The target is a bacterial carrier domain-containing protein.

Target sequence: MNDFERPIIEYISIMAAETGAAPVVRDTPLLEIGLLDSISLVKLVHFLEERFKISIPDTEIRAELFESPAKLASYVSRRAAQPA

Starting minibinder: SIPKEFLRLIEEIQEKIAKKEYVVLHGGPNLEELEEILKEVEGLLEIVKKEEAKAIDPEVKEKFKILRRHAIFLIIIIEFAIEEAKERIRRAQ

The predicted pose of the binder on its target:
């Protein structure tokens, strides 16, 4: 859903701009391009939890989650649809 | 306010994570070195989990939660680098 993808792409693109990198798109391979370090990933997950009012358990924080903005948005959408 | 002993431990772990991450991202480690760094970060993660569970002060607990997530994300980065290194070895064969 675009309600999840757009804010996520926007946030990641702002992070990318801070390092001089190009904006990302929905299928940008986030780990392959070396955009994210551990600090950036902590901030990204905090953004997701605050913006979408979800809690992401450690056991669901895996590399597949950060494959692309679209994959991340799909996960967040499913998480937000579930009761706490 | 956070007691000094917890601040020292938090700062020590933060520094260890930062140094290991620098080696992973900029030091060009081989597969064996990546696997050694992975074990070290997994050890740090276990320490942080124990300290987070023991903490009563919400501010201290939050600091250890942040460290826990730093360690988890560094593990993800290292595992990705390991798979890249393994793939390069396979392609050279």
């Amino acid at each position: 859903m675009n309600d999840f993808e757009r804010p996520i792409i926007e946030y990641i693109s702002i992070m990318a701009a801070e390092t001089g990198a190009a904006p990302v798109v929905r299928d940008t391979p986030l780990l392959e391009i070396g955009l994210l370090d551990s600090i950036s990933l902590v901030k990204l997950v905090h953004f997701l939890e605050e913006r979408f009012k979800i809690s992401i358990p450690d056991t669901e924080i895996r590399a597949e989650l950060f494959e692309s903005p679209a994959k991340l948005a799909s996960y967040v959408s499913r998480r937000a649809a579930q009761p706490a | 306010s956070i007691p000094k002993e917890f601040l020292r431990l938090i700062e020590e772990i933060q520094e260890k994570i930062a140094k290991k991450e620098y080696v992973v991202l900029h030091g060009g480690p081989n597969l064996e070195e990546l696997e050694e760094i992975l074990k070290e970060v997994e050890g740090l993660l276990e320490i942080v989990k124990k300290e987070e569970a023991k903490a009563i002060d919400p501010e201290v607990k939050e600091k250890f939660k942040i460290l826990r997530r730093h360690a988890i994300f560094l593990i993800i980065i290292i595992e990705f680098a390991i798979e890249e290194a393994k793939e390069r070895i396979r392609r050279a064969q």

All structures and effects on binding described here come from computer prediction, not from laboratory measurement.

What happens if the binder takes four mutations at once: E to S at position 21, R to D at 69, L to K at 74 and I to V at 77?

Prediction: The set is strongly disfavored by the calculation. In the starting design, our first reference, E21 on helix 1 hydrogen-bonds to target S38. On helix 3, R69 forms a salt bridge with target E49, I77 rests against target D37, S38 and L41, and L74 only grazes the surface. The mutant cannot be placed reliably. An acid facing E49 is a plausible cause, but no mutation is tested alone.

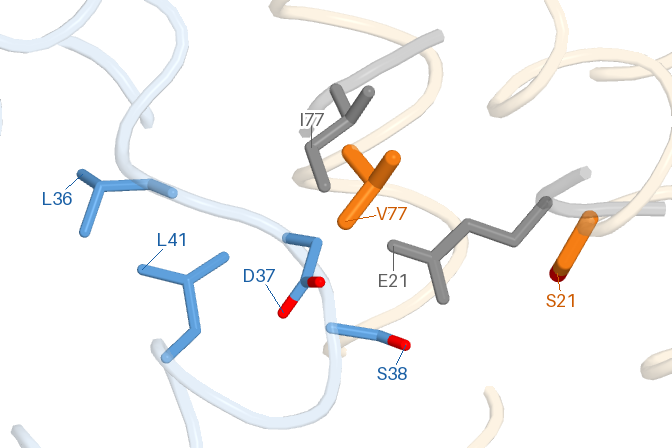
I to V at 77 and E to S at 21 with target L36, D37, S38 and L41; old side chains are gray, new ones orange and target residues blue. The close-ups each come from a single predicted structure, whose polar contacts are dashed; only those that persist from model to model count as bonds in the text.

How does I to E at position 77 fare by itself?

Prediction: It is predicted to be highly deleterious, and again no dependable binding mode emerges. Isoleucine covers target L41 right beside D37. Glutamate probably both removes that nonpolar cover and brings one negative charge up against another.

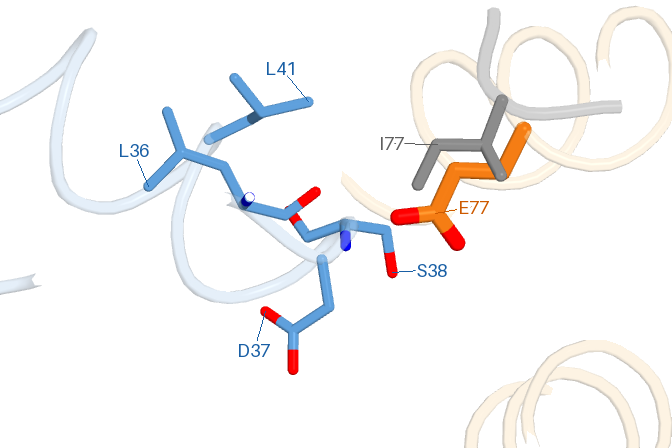
I to E at 77, with target L36, D37, S38 and L41.

What about E to M at position 21, R to E at 69, I to V at 72 and L to I at 74?

Prediction: The calculation strongly disfavors the combination. The model finds no convincing placement, so there are no new contacts to inspect. Methionine cannot reproduce E21's hydrogen bonds, valine shortens a side chain that lay against target D58, and position 69 is again acidic where it faced target E49. Any of these could contribute.

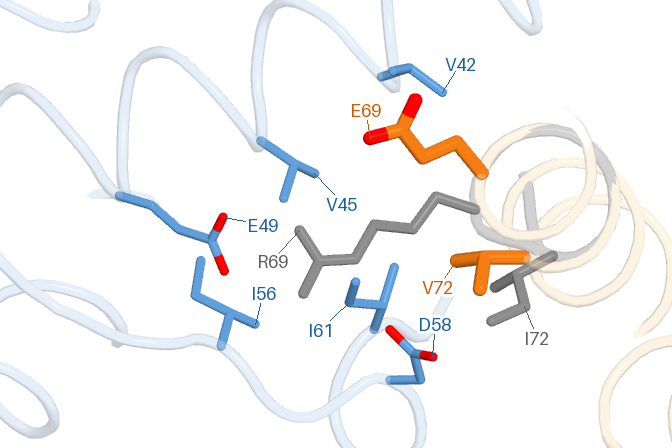
R to E at 69 and I to V at 72, with target V42, V45, E49, I56, D58 and I61.

What does F to W at position 73 do?

Prediction: A strongly deleterious effect is predicted. Binder F73 sits in the middle of the interface, against target S38, L41, V42, V45, I61 and F66. Tryptophan touches the same residues, so the contacts alone do not explain the result. Its larger ring may fit this mostly hydrophobic pocket poorly.

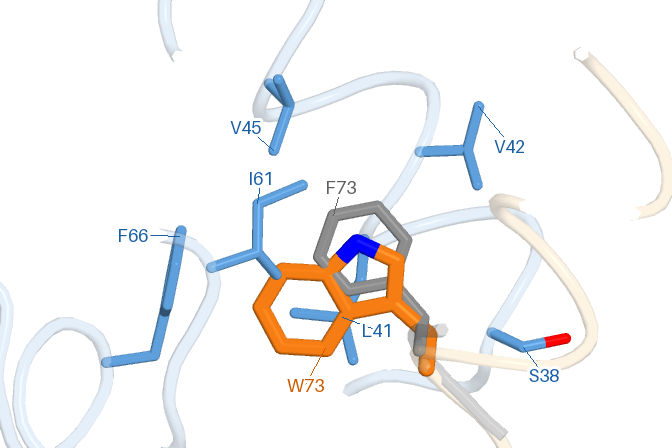
F to W at 73, with target S38, L41, V42, V45, I61 and F66.

And H to Q at position 70?

Prediction: This mutation is favored by the calculation and becomes part of the reference. Histidine lay against target I39 and V42. Glutamine keeps those contacts and adds a hydrogen bond to target S38, although binder I77 slips away from that serine. A flexible side chain with a polar tip seems suited to this border between polar and nonpolar surface.

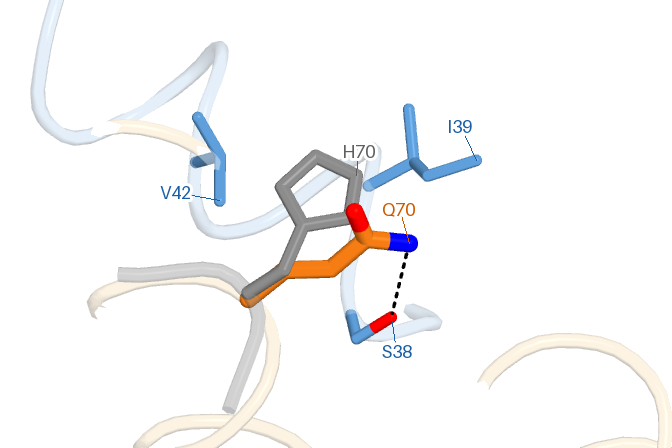
H to Q at 70, with target S38, I39 and V42.

How does Q to I at that same position compare?

Prediction: Isoleucine is predicted to be deleterious, so Q70 stays. It keeps contact with target V42 but loses I39 and the hydrogen bond to S38, while binder I77 returns to S38. The branched, nonpolar side chain apparently lacks glutamine's reach as well as its polar end.

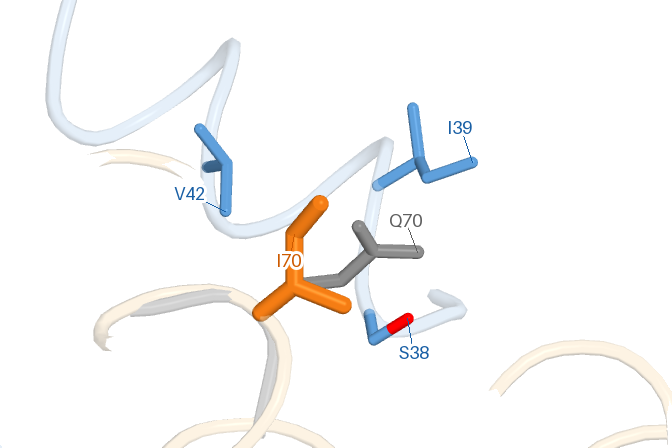
Q to I at 70, with target S38, I39 and V42.

Suppose the next step combines I to V at position 17, E to G at 21 and F to A at 73. What follows?

Prediction: The calculation disfavors the trio. Position 17 skims target S38 either way, but glycine gives up E21's hydrogen bonds, and Q70 loses its own. Alanine still meets target S38 and L41 while leaving V42, V45, I61 and F66. An underfilled pocket and the missing polar contacts may share the blame.

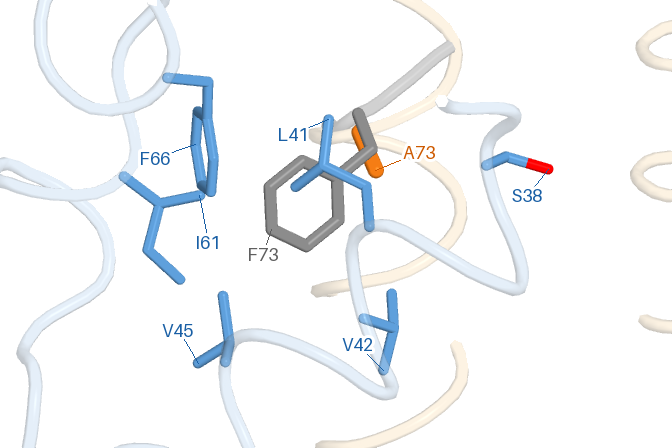
F to A at 73, with target S38, L41, V42, V45, I61 and F66.

What comes of I to L at position 66, Q to T at 70 and I to S at 72?

Prediction: Together they are predicted to be deleterious. Binder position 66 remains marginal, just brushing target V42. Threonine hardly reaches the surface that Q70 covered and makes no hydrogen bond to S38, while serine loses I72's contact with target D58 and I61. Both replacements are probably too short.

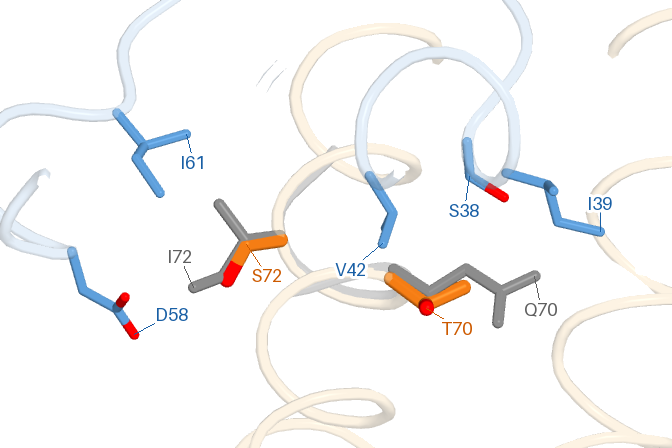
Q to T at 70 and I to S at 72, with target S38, I39, V42, D58 and I61.

How does helix 3 respond to R to P at position 69, I to L at 72, I to V at 76 and I to L at 77?

Prediction: This step is disfavored. Proline, a poor fit within a helix, gives up R69's salt bridges to target E49 and D58 and its hydrogen bond to the I56 backbone. The binder shifts: L72 keeps its neighbors and V76 adds target L31 and F66, but L77 lifts off and E21 loses its hydrogen bonds. New salt bridges, from binder E42 to target R62 and binder K49 to target D58, apparently do not compensate.

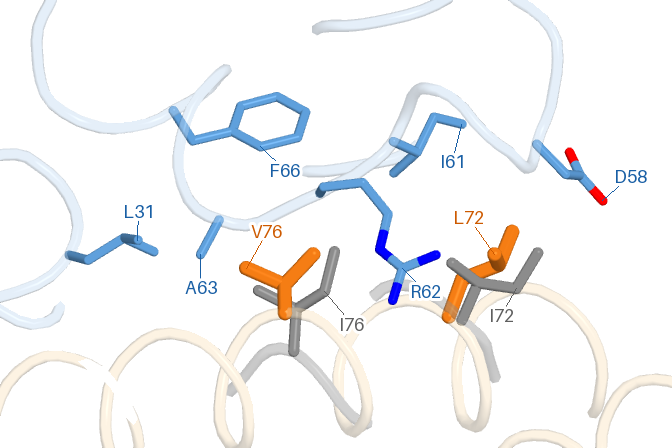
I to V at 76 and I to L at 72, with target L31, D58, I61, R62, A63 and F66.

What is the effect of E to P at position 21, I to M at 72, I to F at 76 and F to Y at 80?

Prediction: The set is predicted to be strongly deleterious. Binder P21 and Q70 make no hydrogen bonds to target S38, though Q14 picks one up. M72 and F76 both lose target I61, and Y80 keeps L31 but drops E32. These bulkier or longer side chains cover less of the target, which suggests a poorer fit.

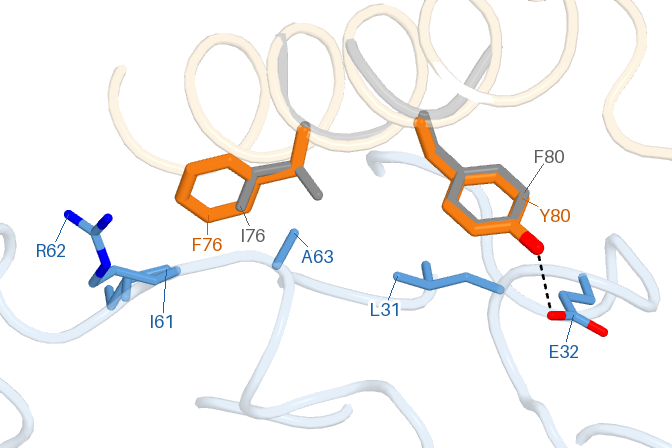
I to F at 76 and F to Y at 80, with target L31, E32, I61, R62 and A63.

What if E to D at position 21 comes with F to L at 73 and E to Q at 84?

Prediction: The combination is predicted to be beneficial, and all three mutations enter the reference. D21 preserves the hydrogen bonds to the side chain and backbone of target S38, and now lies against D37 despite their like charges. L73 holds target L41, V42, I61 and F66 but lets go of S38 and V45. Q84 comes within reach of target E32, where removing a negative charge may help. Their individual shares are unknown.

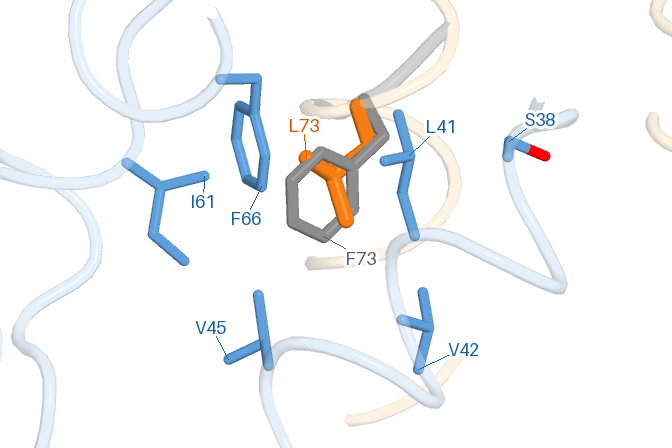
F to L at 73, with target S38, L41, V42, V45, I61 and F66.

What does L to P at position 25 do alone?

Prediction: It is heavily disfavored by the calculation. L25, on helix 1, leaned on target D37, whereas proline makes no lasting contact. Binder D21 also loses D37 and its hydrogen bond to the S38 backbone. Proline lacks the backbone NH that a helix uses, so it may distort this whole stretch.

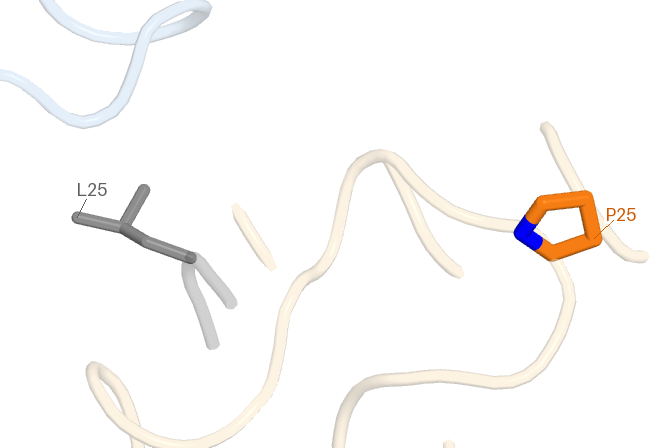
L to P at 25, with the old binder laid onto the new pose and no target residue close enough to draw.

And if L to P at position 25 is joined by R to H at 69, L to G at 73 and L to Y at 74?

Prediction: These four are also predicted to be highly deleterious. The helix 1 losses recur. H69 trades arginine's salt bridges and backbone hydrogen bond for contact with target V42, and G73 leaves the pocket nearly empty, while Y74 settles on target S38. Since P25 was so costly alone, the others are hard to judge.

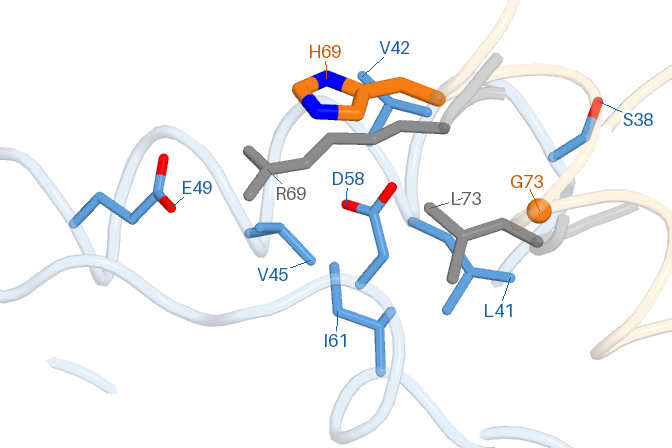
R to H at 69 and L to G at 73, with target S38, L41, V42, V45, E49, D58 and I61.

Where do A to V at position 55, L to A at 67, I to T at 78 and F to V at 80 lead?

Prediction: The calculation favors this step, and all four are carried forward. Binder position 55, in a loop, and positions 67 and 78, on helix 3, make no sustained target contact before or after. V80 keeps target L31 and releases E32. Elsewhere, binder L25 gains target G34, I72 gains I61 and L73 gains S38, while D21's close charge pairing with D37 disappears. Q70 loses its hydrogen bond to S38, so that bond seems dispensable here. A subtle reseating could explain the gain, but no single mutation can be credited.

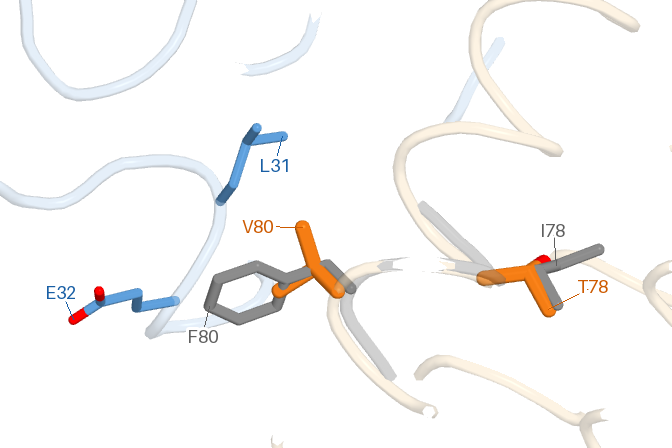
F to V at 80 and I to T at 78, with target L31 and E32.

How about I to V at position 66, R to Y at 69, I to H at 72 and V to H at 80?

Prediction: They are strongly disfavored. V66 stays peripheral, Y69 hydrogen-bonds to target D58, H72 bonds to the target I61 backbone, and H80 reaches target E32. However, R69's salt bridges and its bond to I56 vanish, as does a hydrogen bond from binder Q84 to the E32 backbone. Neutral polar groups appear to be poor substitutes for a charge at this acidic patch.

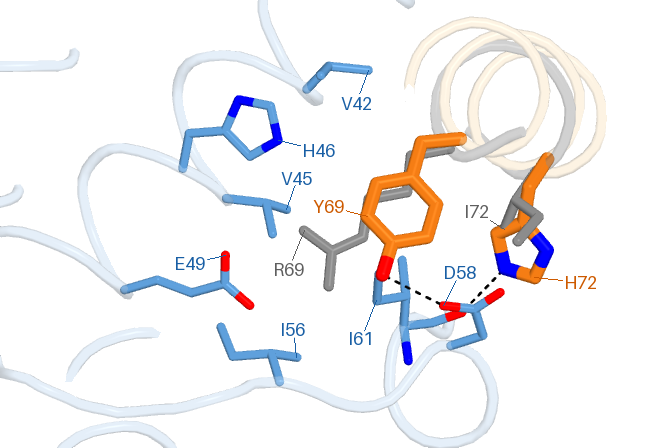
R to Y at 69 and I to H at 72, with target V42, V45, H46, E49, I56, D58 and I61.

What happens on going back from L to F at position 73?

Prediction: The mutation is predicted to be neutral, and the reference keeps leucine. Phenylalanine adds target V45 to leucine's contacts without a clear benefit, so the pocket seems to accept either. This hints that the earlier gain owed more to D21 or Q84 than to L73, though the surrounding sequence has since changed.

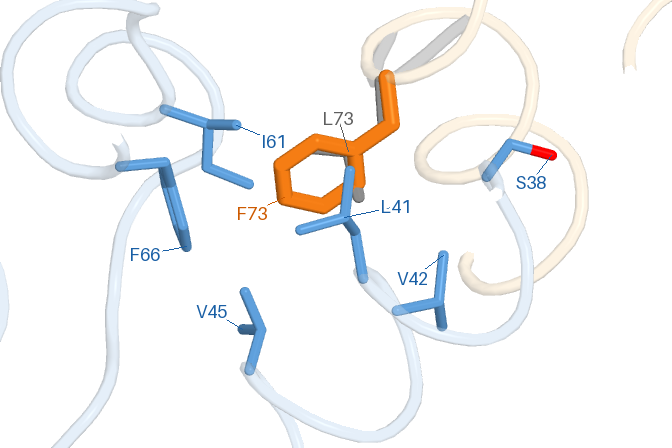
L to F at 73, with target S38, L41, V42, V45, I61 and F66.

What results from R to Y at position 69, Q to E at 70, I to V at 77 and V to I at 80?

Prediction: A large deleterious effect is predicted. Y69 turns toward target L41, V42, V45 and I61, abandoning the salt bridges. E70 leaves target I39 and V42, V77 falls out of contact, and I80 moves from target L31 to A63. Binder D21 and L25 lose contacts too. Tyrosine's new hydrophobic contacts apparently cannot offset such widespread losses.

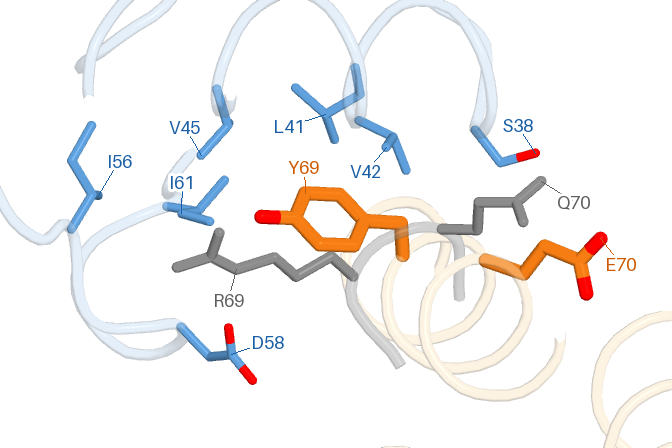
R to Y at 69 and Q to E at 70, with target S38, L41, V42, V45, I56, D58 and I61.

The best design overall carries D21, V55, A67, Q70, L73, T78, V80 and Q84. The calculation favors it by a wide margin over the start and models its interface with confidence.

Final sequence: SIPKEFLRLIEEIQEKIAKKDYVVLHGGPNLEELEEILKEVEGLLEIVKKEEAKVIDPEVKEKFKIARRQAILLIIITEVAIEQAKERIRRAQ

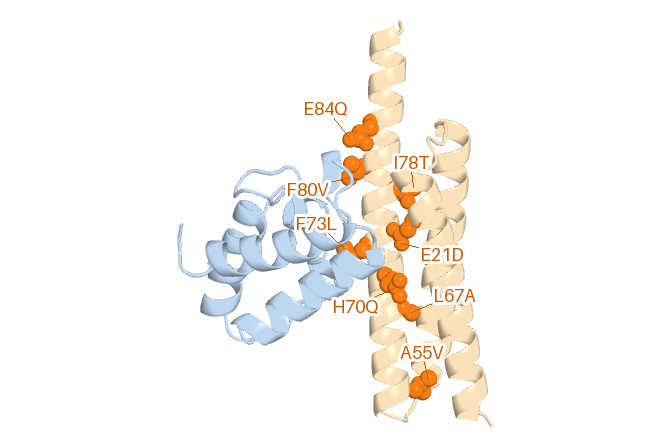
The final complex, with the target pale blue, the binder pale orange and side chains that differ from the start as orange spheres.

For this target, the predictions favor a helix with a well-fitted hydrophobic center. Binder position 73 takes leucine or phenylalanine against target L41, V42, I61 and F66. Isoleucines at 72, 76 and 77 surround it, and valine at 80 suffices to cover target L31. Tryptophan at 73 and glutamate at 77 are each strongly disfavored alone, and designs with alanine or glycine at 73 also fare poorly.

Around that center, the predictions favor positive charge toward target E49 and D58, supplied by binder R69 with R68 also pairing with D58. Every design replacing R69 is disfavored, although always with other mutations present. Glutamine is preferred to histidine or isoleucine at 70, and Q84 can bond to the target E32 backbone. On helix 1, the favored designs keep aspartate or glutamate at 21 to hydrogen-bond with target S38, and leucine at 25 beside target G34 and D37, where proline is best avoided.